The antibody fragment in this design covers a patch of the ribonuclease E inhibitor RraB from Nocardioides made up of a helix, a strand and the loops at either end of that strand. The surface mixes charged side chains, hydrophobic ones and exposed backbone. Every structure and binding outcome here comes from computation, with nothing measured at the bench.

The target, which may be one domain of the full protein: MKLLRRRRHVRTGNPVDDDLLARIQAKADLHQPRHWTHYLYVADESTARAAADEVLSDGWDLDRVEPVQGSRGWVVVAEQHDAVLSPDRVAAARRFFESLADRCRGGDYGGWQTEV

The starting antibody: VH: EVQLQESGPSLVKPSQTLSLTCSVTGDAVEKHINSWIRKFPGNKLEYMGYIDQNAKTYYHPSLKSRISITRDTSKNQYYLQLNSVTTEDTATYYCASQHLEVWGAGTTVTVSS VL: DIVLTQSPATLSVTPGDSVSLSCRASQSIGLRLHWYQQKSHESPRLLIKYARQSMSGIPSRFSGSGSGTDFTLSINSVETEDFGMYFCQQDRELPYTFGGGTKLEIK

Computed backbone of the complex, before any changes:
Amino acid sequence: MKLLRRRRHVRTGNPVDDDLLARIQAKADLHQPRHWTHYLYVADESTARAAADEVLSDGWDLDRVEPVQGSRGWVVVAEQHDAVLSPDRVAAARRFFESLADRCRGGDYGGWQTEV
Amino acid sequence: EVQLQESGPSLVKPSQTLSLTCSVTGDAVEKHINSWIRKFPGNKLEYMGYIDQNAKTYYHPSLKSRISITRDTSKNQYYLQLNSVTTEDTATYYCASQHLEVWGAGTTVTVSS
Amino acid sequence: DIVLTQSPATLSVTPGDSVSLSCRASQSIGLRLHWYQQKSHESPRLLIKYARQSMSGIPSRFSGSGSGTDFTLSINSVETEDFGMYFCQQDRELPYTFGGGTKLEIK
């Protein structure tokens, strides 16, 4: 007896990341290095500045630290320029940014993107 | 892609108000931190202030009593107003966007009687 | 205010020489140090952000290093188009400040 599988999964175990990886895979070769960007939202400027220092210390490049339009919050935008987006690397990045967000006032990991 | 152009007078008399316009093309002015910077004779740069995405402003403490930075999203412009100028305000004035990543060409303002 | 002290004030070199420009902060600014080039009659051009991150389109002969209070901009094999002013800038805290600049000139 064959079971019909109705969901597509990419092997991170996080449904949001798996769905995004699957949609990108439809358009691009994820084995090729690419620009990879992450968004961390926090409550205020001092929190953003401290989070940015930790992002840099963990080996990320920092694109910007700035106020969010239409909000009192701030965003820290981290990046890697030549990343291969394997399920393991995506899962490790999520663990890092979610852990950092949990230690930040108003912290929320807003996810990631790459250009296709 | 973002481009900036300063405009305004090149000569202002002491005690007058200096008013400059930064015209922005390539993106909406309210999507970025927009700054004014000036370079004095002798190549000293001074950060004057900003207006952010939420129209919140910051002014350098030495200028706070006489500076104003505003914007007009319908014209895609932001502005510098500096009151009660003296000859010490003679400088090249730059607008900058995307924090300090993109700069205009600068406009030289001389304050002289 | 955080004071940035650049040295030397002037570097006279022959094209092909390799040089290092120093920027020293009056207190720790972590990696929040940025380098600009300004040629005569041009706007400042961001070369390096966050001490070591080269901007897109910047020649590979430019590199940045340092953290905390001591920062260096290195130019390997200076080319004729590299002559001009170089400024460091910090955005760790307001007011944001610039160094006094280093003039790179032909010997």
């Amino acid at each position: 007896m064959k079971l019909l599988r109705r969901r597509r999964h990419v092997r991170t175990g996080n449904p949001v990341d798996d769905d995004l990886l699957a949609r990108i895979q439809a358009k691009a070769d994820l084995h090729q290095p690419r620009h990879w960007t992450h968004y961390l939202y926090v409550a205020d400027e001092s929190t953003a500045r401290a989070a940015a220092d930790e992002v840099l210390s963990d080996g990320w490049d920092l694109d910007r630290v700035e106020p969010v339009q239409g909000s009192r919050g701030w965003v820290v935008v981290a990046e890697q320029h030549d990343a291969v987006l394997s399920p393991d690397r995506v899962a490790a990045a999520r663990r890092f940014f979610e852990s950092l967000a949990d230690r930040c006032r108003g912290g929320d990991y807003g996810g990631w993107q790459t250009e296709v | 892609e973002v481009q900036l152009q300063e405009s305004g007078p090149s000569l202002v008399k002491p005690s007058q108000t200096l008013s400059l316009t930064c015209s922005v093309t390539g993106d909406a002015v309210e999507k970025h931190i927009n700054s004014w910077i000036r370079k004095f004779p002798g190549n000293k740069l001074e950060y004057m202030g900003y207006i952010d995405q939420n129209a919140k402003t910051y002014y350098h403490p030495s200028l706070k009593s006489r500076i104003s930075i505003t914007r007009d999203t319908s014209k895609n412009q932001y502005y510098l107003q500096l009151n009660s100028v003296t000859t010490e305000d003679t400088a090249t004035y730059y607008c900058a966007s995307q924090h300090l990543e993109v700069w205009g060409a600068g406009t030289t303002v001389t304050v002289s009687s | 205010d955080i004071v940035l002290t650049q040295s030397p004030a002037t570097l006279s070199v022959t094209p092909g020489d390799s040089v290092s420009l120093s920027c020293r902060a009056s207190q720790s600014i972590g990696l929040r140090l940025h380098w600009y080039q300004q040629k005569s009659h041009e706007s400042p051009r961001l070369l390096i952000k966050y001490a070591r991150q080269s901007m897109s389109g910047i020649p590979s002969r430019f590199s940045g290093s340092g953290s905390g209070t001591d920062f260096t901009l290195s130019i390997n094999s200076v080319e004729t188009e590299d002559f001009g002013m170089y400024f460091c800038q910090q955005d760790r805290e307001l007011p944001y400040t610039f160094g006094g600049g280093t003039k790179l000139e032909i010997k």

Antibody residues carry HC for heavy chain or LC for light chain, and unprefixed residues belong to the target. Numbering runs sequentially along each chain rather than following an antibody scheme. Each mutant is built on and compared with the working design, the best one so far.

What does LC L31M do in CDR-L1? It is predicted to boost binding. The leucine rests against L56 on the target's helix, and the longer, more flexible methionine keeps that contact. Elsewhere, LC R52 gains a salt bridge to D61, so the benefit may come from a small adjustment of the interface. The methionine joins the working design.

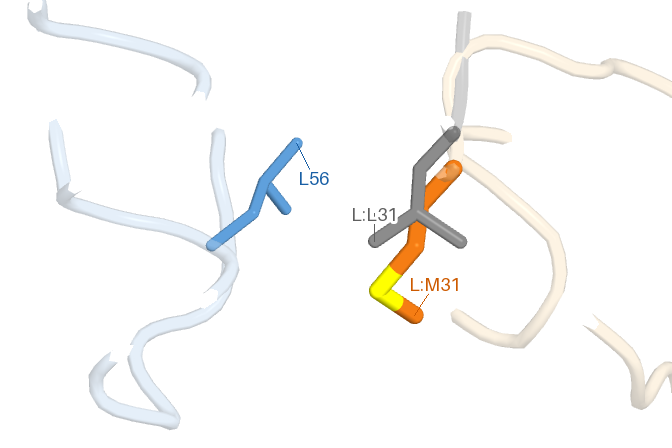
LC L31M beside L56, with the old side chain in gray, the new one in orange and the target in blue. Throughout, dashed lines are the polar contacts of just the one model drawn; the description keeps to bonds found in a majority of the models.

How about LC R52M in CDR-L2? Predicted binding diminishes sharply. The arginine pairs with D61 on the strand, and with methionine there the antibody no longer settles into a reliable pose. Methionine is long but uncharged, which suggests that this spot needs a partner for the acid. The arginine stays.

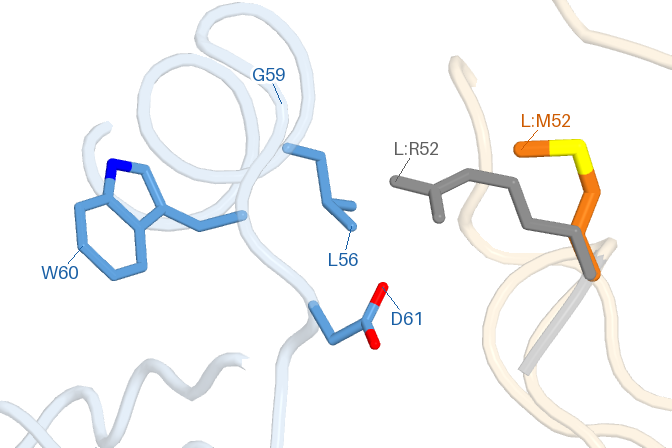
LC R52M with L56, G59, W60 and D61.

What follows from LC Y96R in CDR-L3? This mutant is predicted to diminish binding greatly. The tyrosine hydrogen-bonds to R49 on the helix, while the arginine version yields no trustworthy complex. Losing that bond and bringing a positive charge toward R49 could both contribute, and the tyrosine is kept.

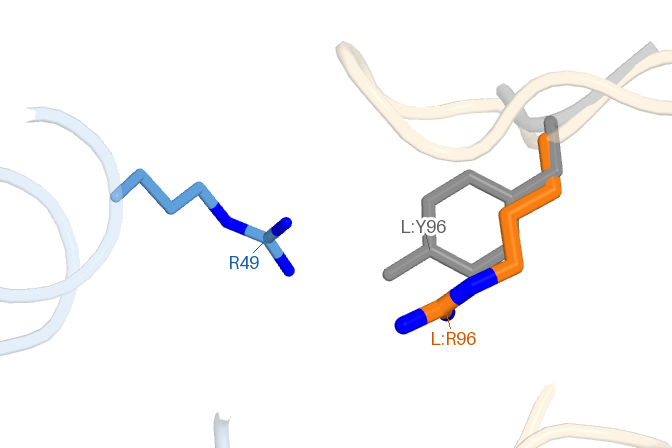
LC Y96R near R49, overlaid on the earlier design's pose.

What happens with LC Y50I in CDR-L2? Modelled binding is again greatly diminished. The tyrosine lies against L56 and L62, spanning helix and strand, and the mutant cannot be placed with confidence. Isoleucine is hydrophobic too, but its short, branched shape may be a poor stand-in for a flat ring. The working design is unchanged.

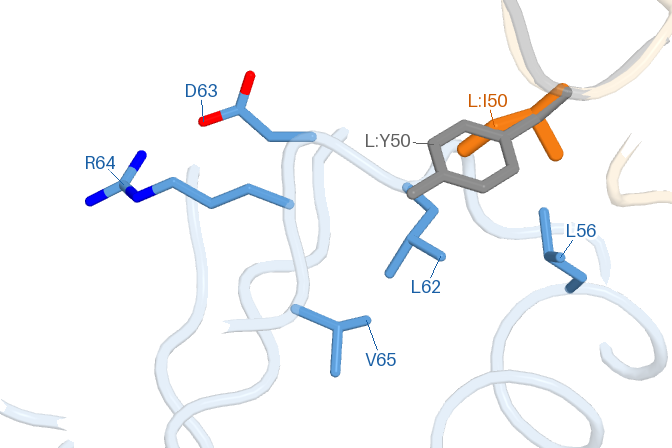
LC Y50I with L56, L62, D63, R64 and V65, overlaid on the earlier design's pose.

Does LC R92K in CDR-L3 make a difference? Yes, it is expected to boost binding. Both side chains form a salt bridge with D53 on the helix, so the charge pairing survives. The only other shift is that HC Q53 loses a hydrogen bond to the P67 backbone, which leaves the gain without an obvious explanation. The lysine is carried forward.

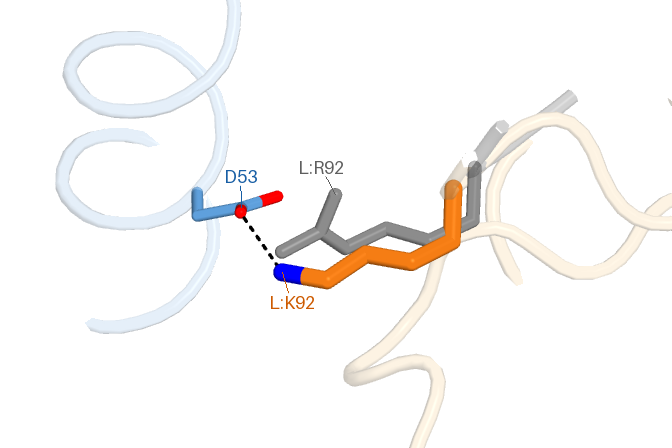
LC R92K beside D53.

How do LC Y50L and LC Y96N fare together? The pair is predicted to diminish binding severely. These tyrosines provide the packing on L56 and L62 and a hydrogen bond to R49, respectively, and no dependable pose emerges without them. Both replacements are smaller and lack a ring, but their effects cannot be separated. Neither is kept.

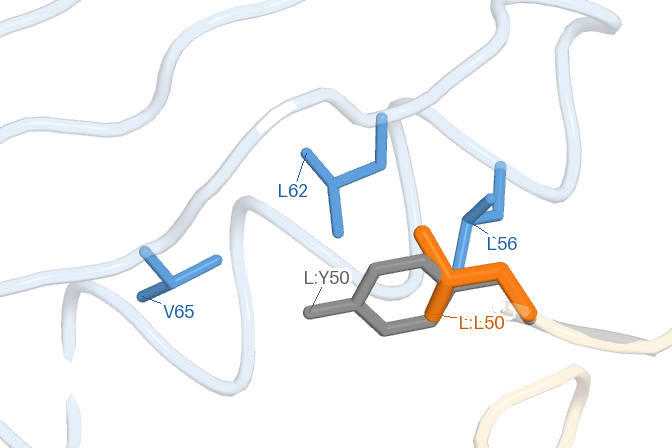
LC Y50L with L56, L62 and V65, overlaid on the earlier design's pose.

What about HC I33V in CDR-H1 with HC Q53R in CDR-H2? The prediction is for much diminished binding. Valine only grazes P67, where isoleucine packs against it. The arginine stays against Q69, turns the glutamine's hydrogen bond with E66 into a salt bridge, and bonds to the P67 backbone. Those contacts look attractive and do not account for so large a loss. Both substitutions are dropped.

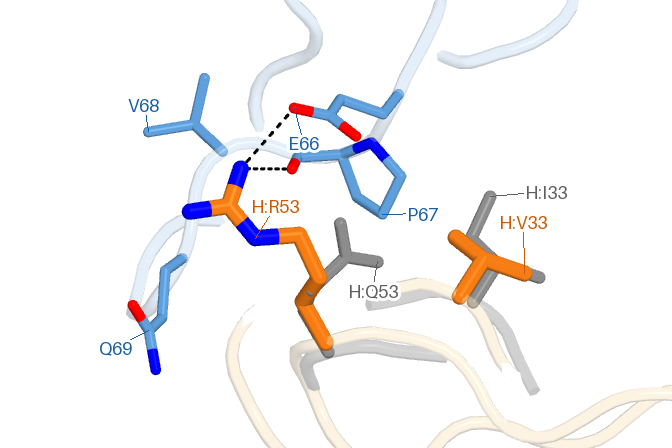
HC Q53R and HC I33V with E66, P67, V68 and Q69.

What comes of pairing HC E30D and HC I33T in CDR-H1? Predicted binding is essentially unchanged. The glutamate hardly reaches Q69 in the target's loop, whereas the shorter aspartate hydrogen-bonds to it, with backbone taking part as well. Threonine gives up most of the packing on P67, and HC H99 comes to rest against E66. Gains and losses may cancel, or all may be minor. The working design stays as it is.

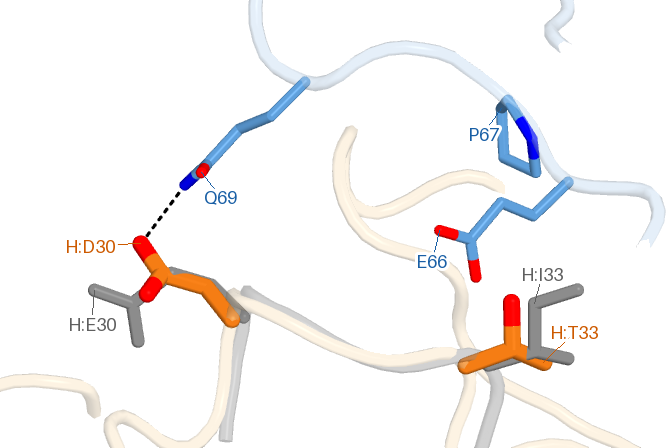
HC I33T and HC E30D with E66, P67 and Q69.

And HC Y50T with HC D52T, both in CDR-H2? This combination is expected to diminish binding heavily. The tyrosine only brushes E45 and the aspartate packs against P67, yet the double mutant has no convincing pose. Such modest contacts say little about why. Either residue might help shape the antibody's loop, and both are retained.

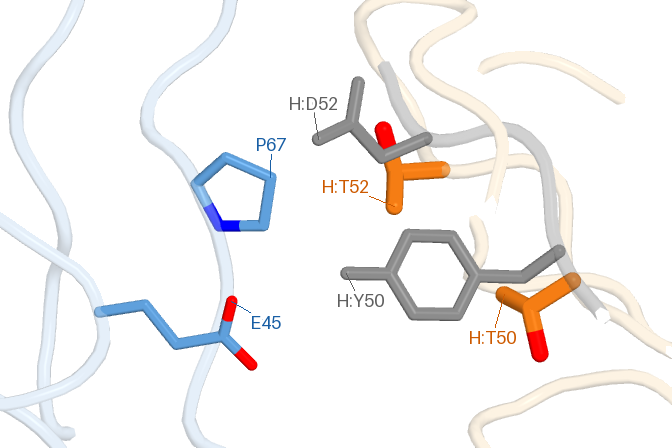
HC D52T and HC Y50T with E45 and P67.

Where does LC Y50W lead? It leads to a steep drop in predicted binding. Tryptophan keeps the contacts with L56 and L62 and reaches V65 too, while HC Q53 regains its bond to the P67 backbone. However, LC Q53 stops packing on L62 and LC K92 loses its salt bridge to D53. The larger ring may nudge its neighbors out of place. Taken with the isoleucine result, this suggests a site that fits tyrosine closely, and tyrosine remains.

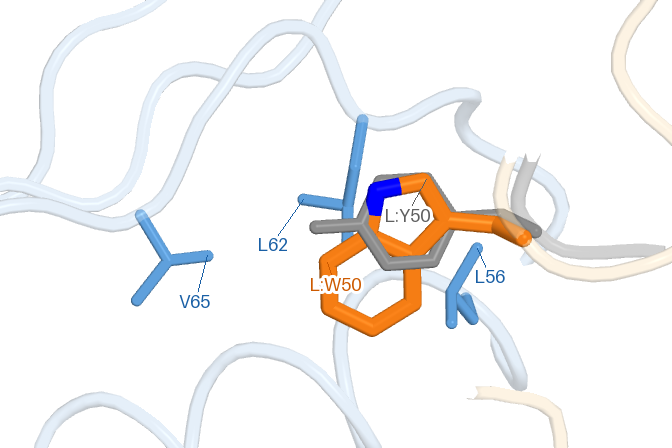
LC Y50W with L56, L62 and V65.

What is the effect of HC K56R in CDR-H2 plus LC Y96V? Computed binding is diminished by a wide margin. The lysine makes only glancing contact with E45, the tyrosine bonds to R49, and the mutant's placement is unreliable. Valine cannot make that bond, and every mutant lacking this tyrosine has lost its pose, so LC Y96V is the likelier cause, though it is not isolated. Neither substitution is adopted.

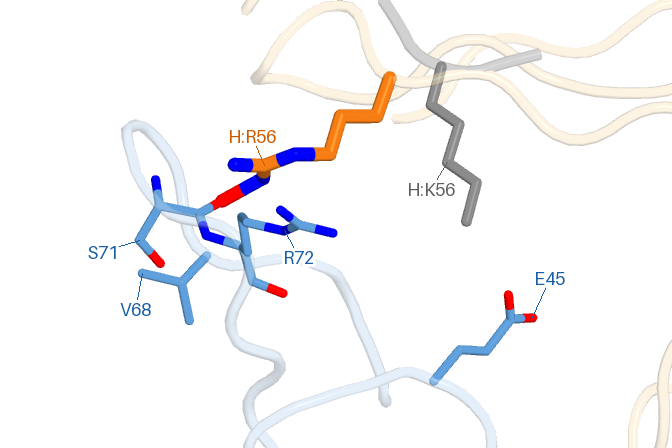
HC K56R with E45, V68, S71 and R72.

What does HC I33V do alone? It leaves predicted binding about where it is. The smaller side chain again pulls back from P67, apparently at little cost. That points to HC Q53R, alone or in combination, as the trouble in the earlier pair, despite its new salt bridge. The working design keeps isoleucine.

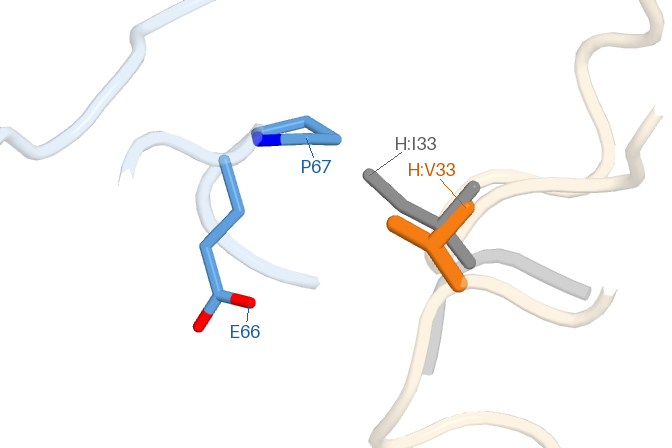
HC I33V with E66 and P67.

How does LC R52M behave now that LC K92 is in place? Once more, it is predicted to diminish binding drastically. The arginine here bonds to the W60 backbone as well as pairing with D61. Methionine's side chain can do neither job, and again no reliable pose is found. The arginine is retained.

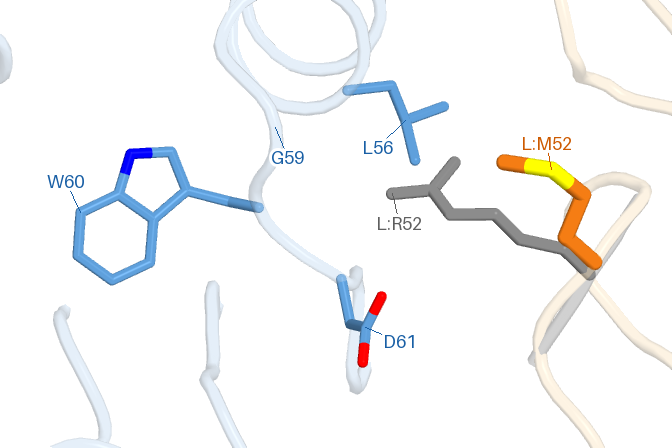
LC R52M alongside L56, G59, W60 and D61.

What if HC E30D is combined with LC R32W in CDR-L1? Together they are predicted to boost binding greatly. The aspartate again hydrogen-bonds to Q69. The old LC arginine has a salt bridge to D53 and a bond to the R49 backbone, but it also presses its positive charge close to that of R49. Tryptophan removes this repulsion, packs against R49, A52 and V65, and still engages D53 through a hydrogen bond, for which its ring NH is a natural donor.

Since HC E30D brings no net gain alongside HC I33T, the tryptophan is plausibly the main contributor, but neither substitution is tested alone. Both enter the working design.

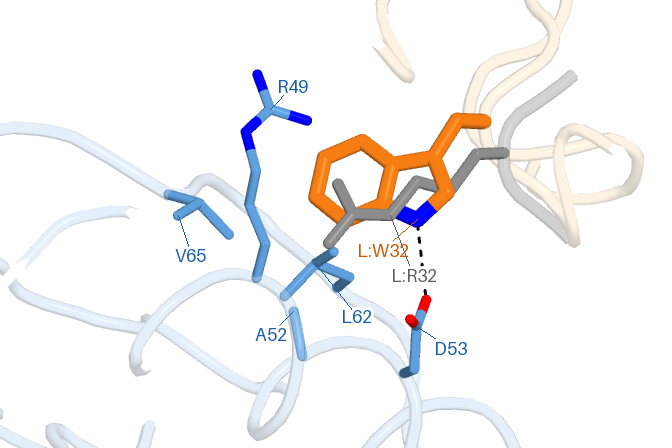
LC R32W with R49, A52, D53, L62 and V65.

How do HC H99L in CDR-H3 and LC Q53M in CDR-L2 play out? They diminish modelled binding substantially. The histidine hydrogen-bonds to E66, whereas leucine makes no lasting contact with the target. Methionine still lies against D61 and L62 but lacks the glutamine's bond to the L62 backbone. Each substitution removes a polar link to the strand, so either or both could be responsible. They are set aside.

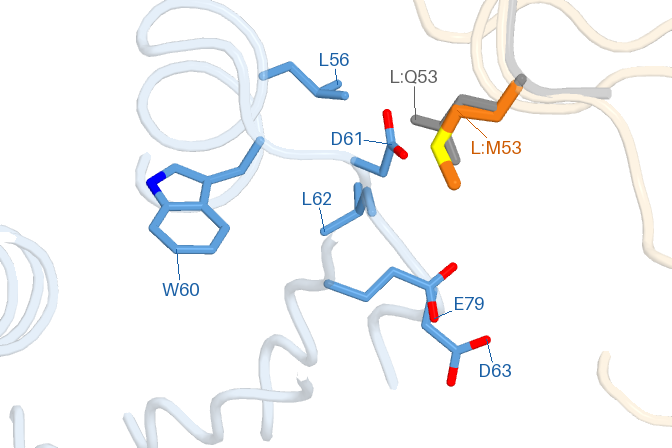
LC Q53M with L56, W60, D61, L62, D63 and E79.

What about HC H32F in CDR-H1 together with LC M31L? Expected binding holds roughly steady. Neither histidine nor phenylalanine touches the target consistently, and leucine packs on L56 as methionine does. HC H99 gains packing on E66, while LC R52 loses its links to W60 and D61. The methionine's earlier advantage may therefore depend on context, and those links alone may not explain the value of LC R52. The working design stands.

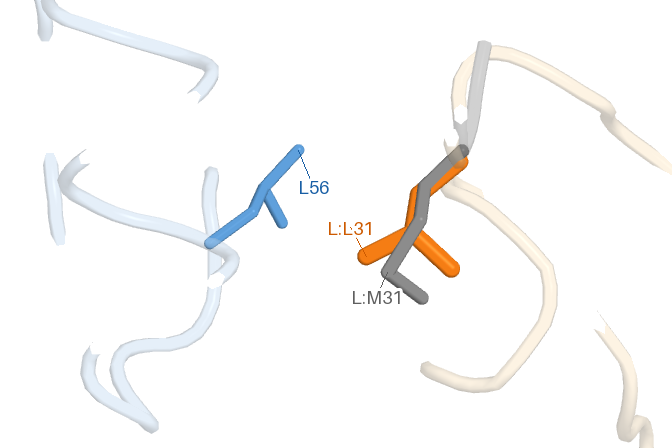
LC M31L beside L56.

The best design overall carries HC E30D, LC L31M, LC R32W and LC R92K. It has a confidently modelled interface and is predicted to bind far better than the starting antibody.

Its sequence: VH: EVQLQESGPSLVKPSQTLSLTCSVTGDAVDKHINSWIRKFPGNKLEYMGYIDQNAKTYYHPSLKSRISITRDTSKNQYYLQLNSVTTEDTATYYCASQHLEVWGAGTTVTVSS VL: DIVLTQSPATLSVTPGDSVSLSCRASQSIGMWLHWYQQKSHESPRLLIKYARQSMSGIPSRFSGSGSGTDFTLSINSVETEDFGMYFCQQDKELPYTFGGGTKLEIK

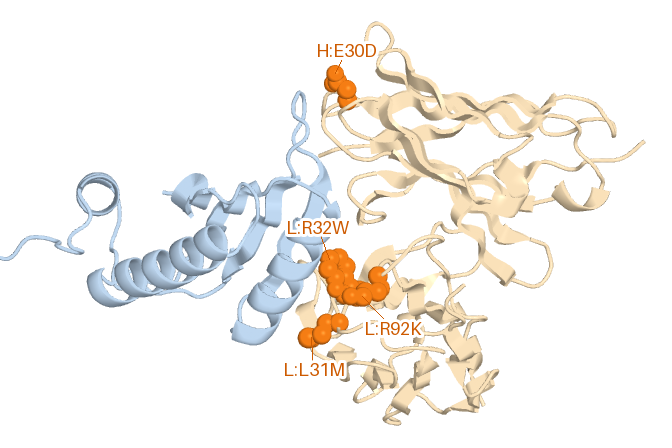
The whole final complex, with the target in pale blue, the antibody in pale orange and the side chains that differ from the start as orange spheres.

So what does this surface want from a binder? Along the helix, the predictions favor tyrosine at LC 96 to hydrogen-bond with R49, lysine at LC 92 to pair with D53, and probably a large, neutral ring at LC 32 to cover R49, A52 and V65. L56 takes methionine or leucine at LC 31, and shares with L62 a preference for tyrosine at LC 50.

Along the strand and loops, the favored partners are polar. LC R52 meets D61, LC Q53 bonds to the L62 backbone, and HC H99 and HC Q53 bond to E66, with HC D30 reaching Q69. LC K49 at D63 and HC N54 at the backbone of V68, G70 and S71 also hold the modelled interface, though neither is varied. HC 33 appears tolerant of a smaller side chain.

The predictions argue against replacing LC Y50, LC R52 or LC Y96, swapping polar links to the strand for hydrophobic side chains, and changing HC Y50 and HC D52 together. Extra positive charge close to R49 also looks unfavorable. An added contact is no guarantee either, since the mutants carrying LC Y50W and HC Q53R both gain contacts and are still predicted to bind far worse.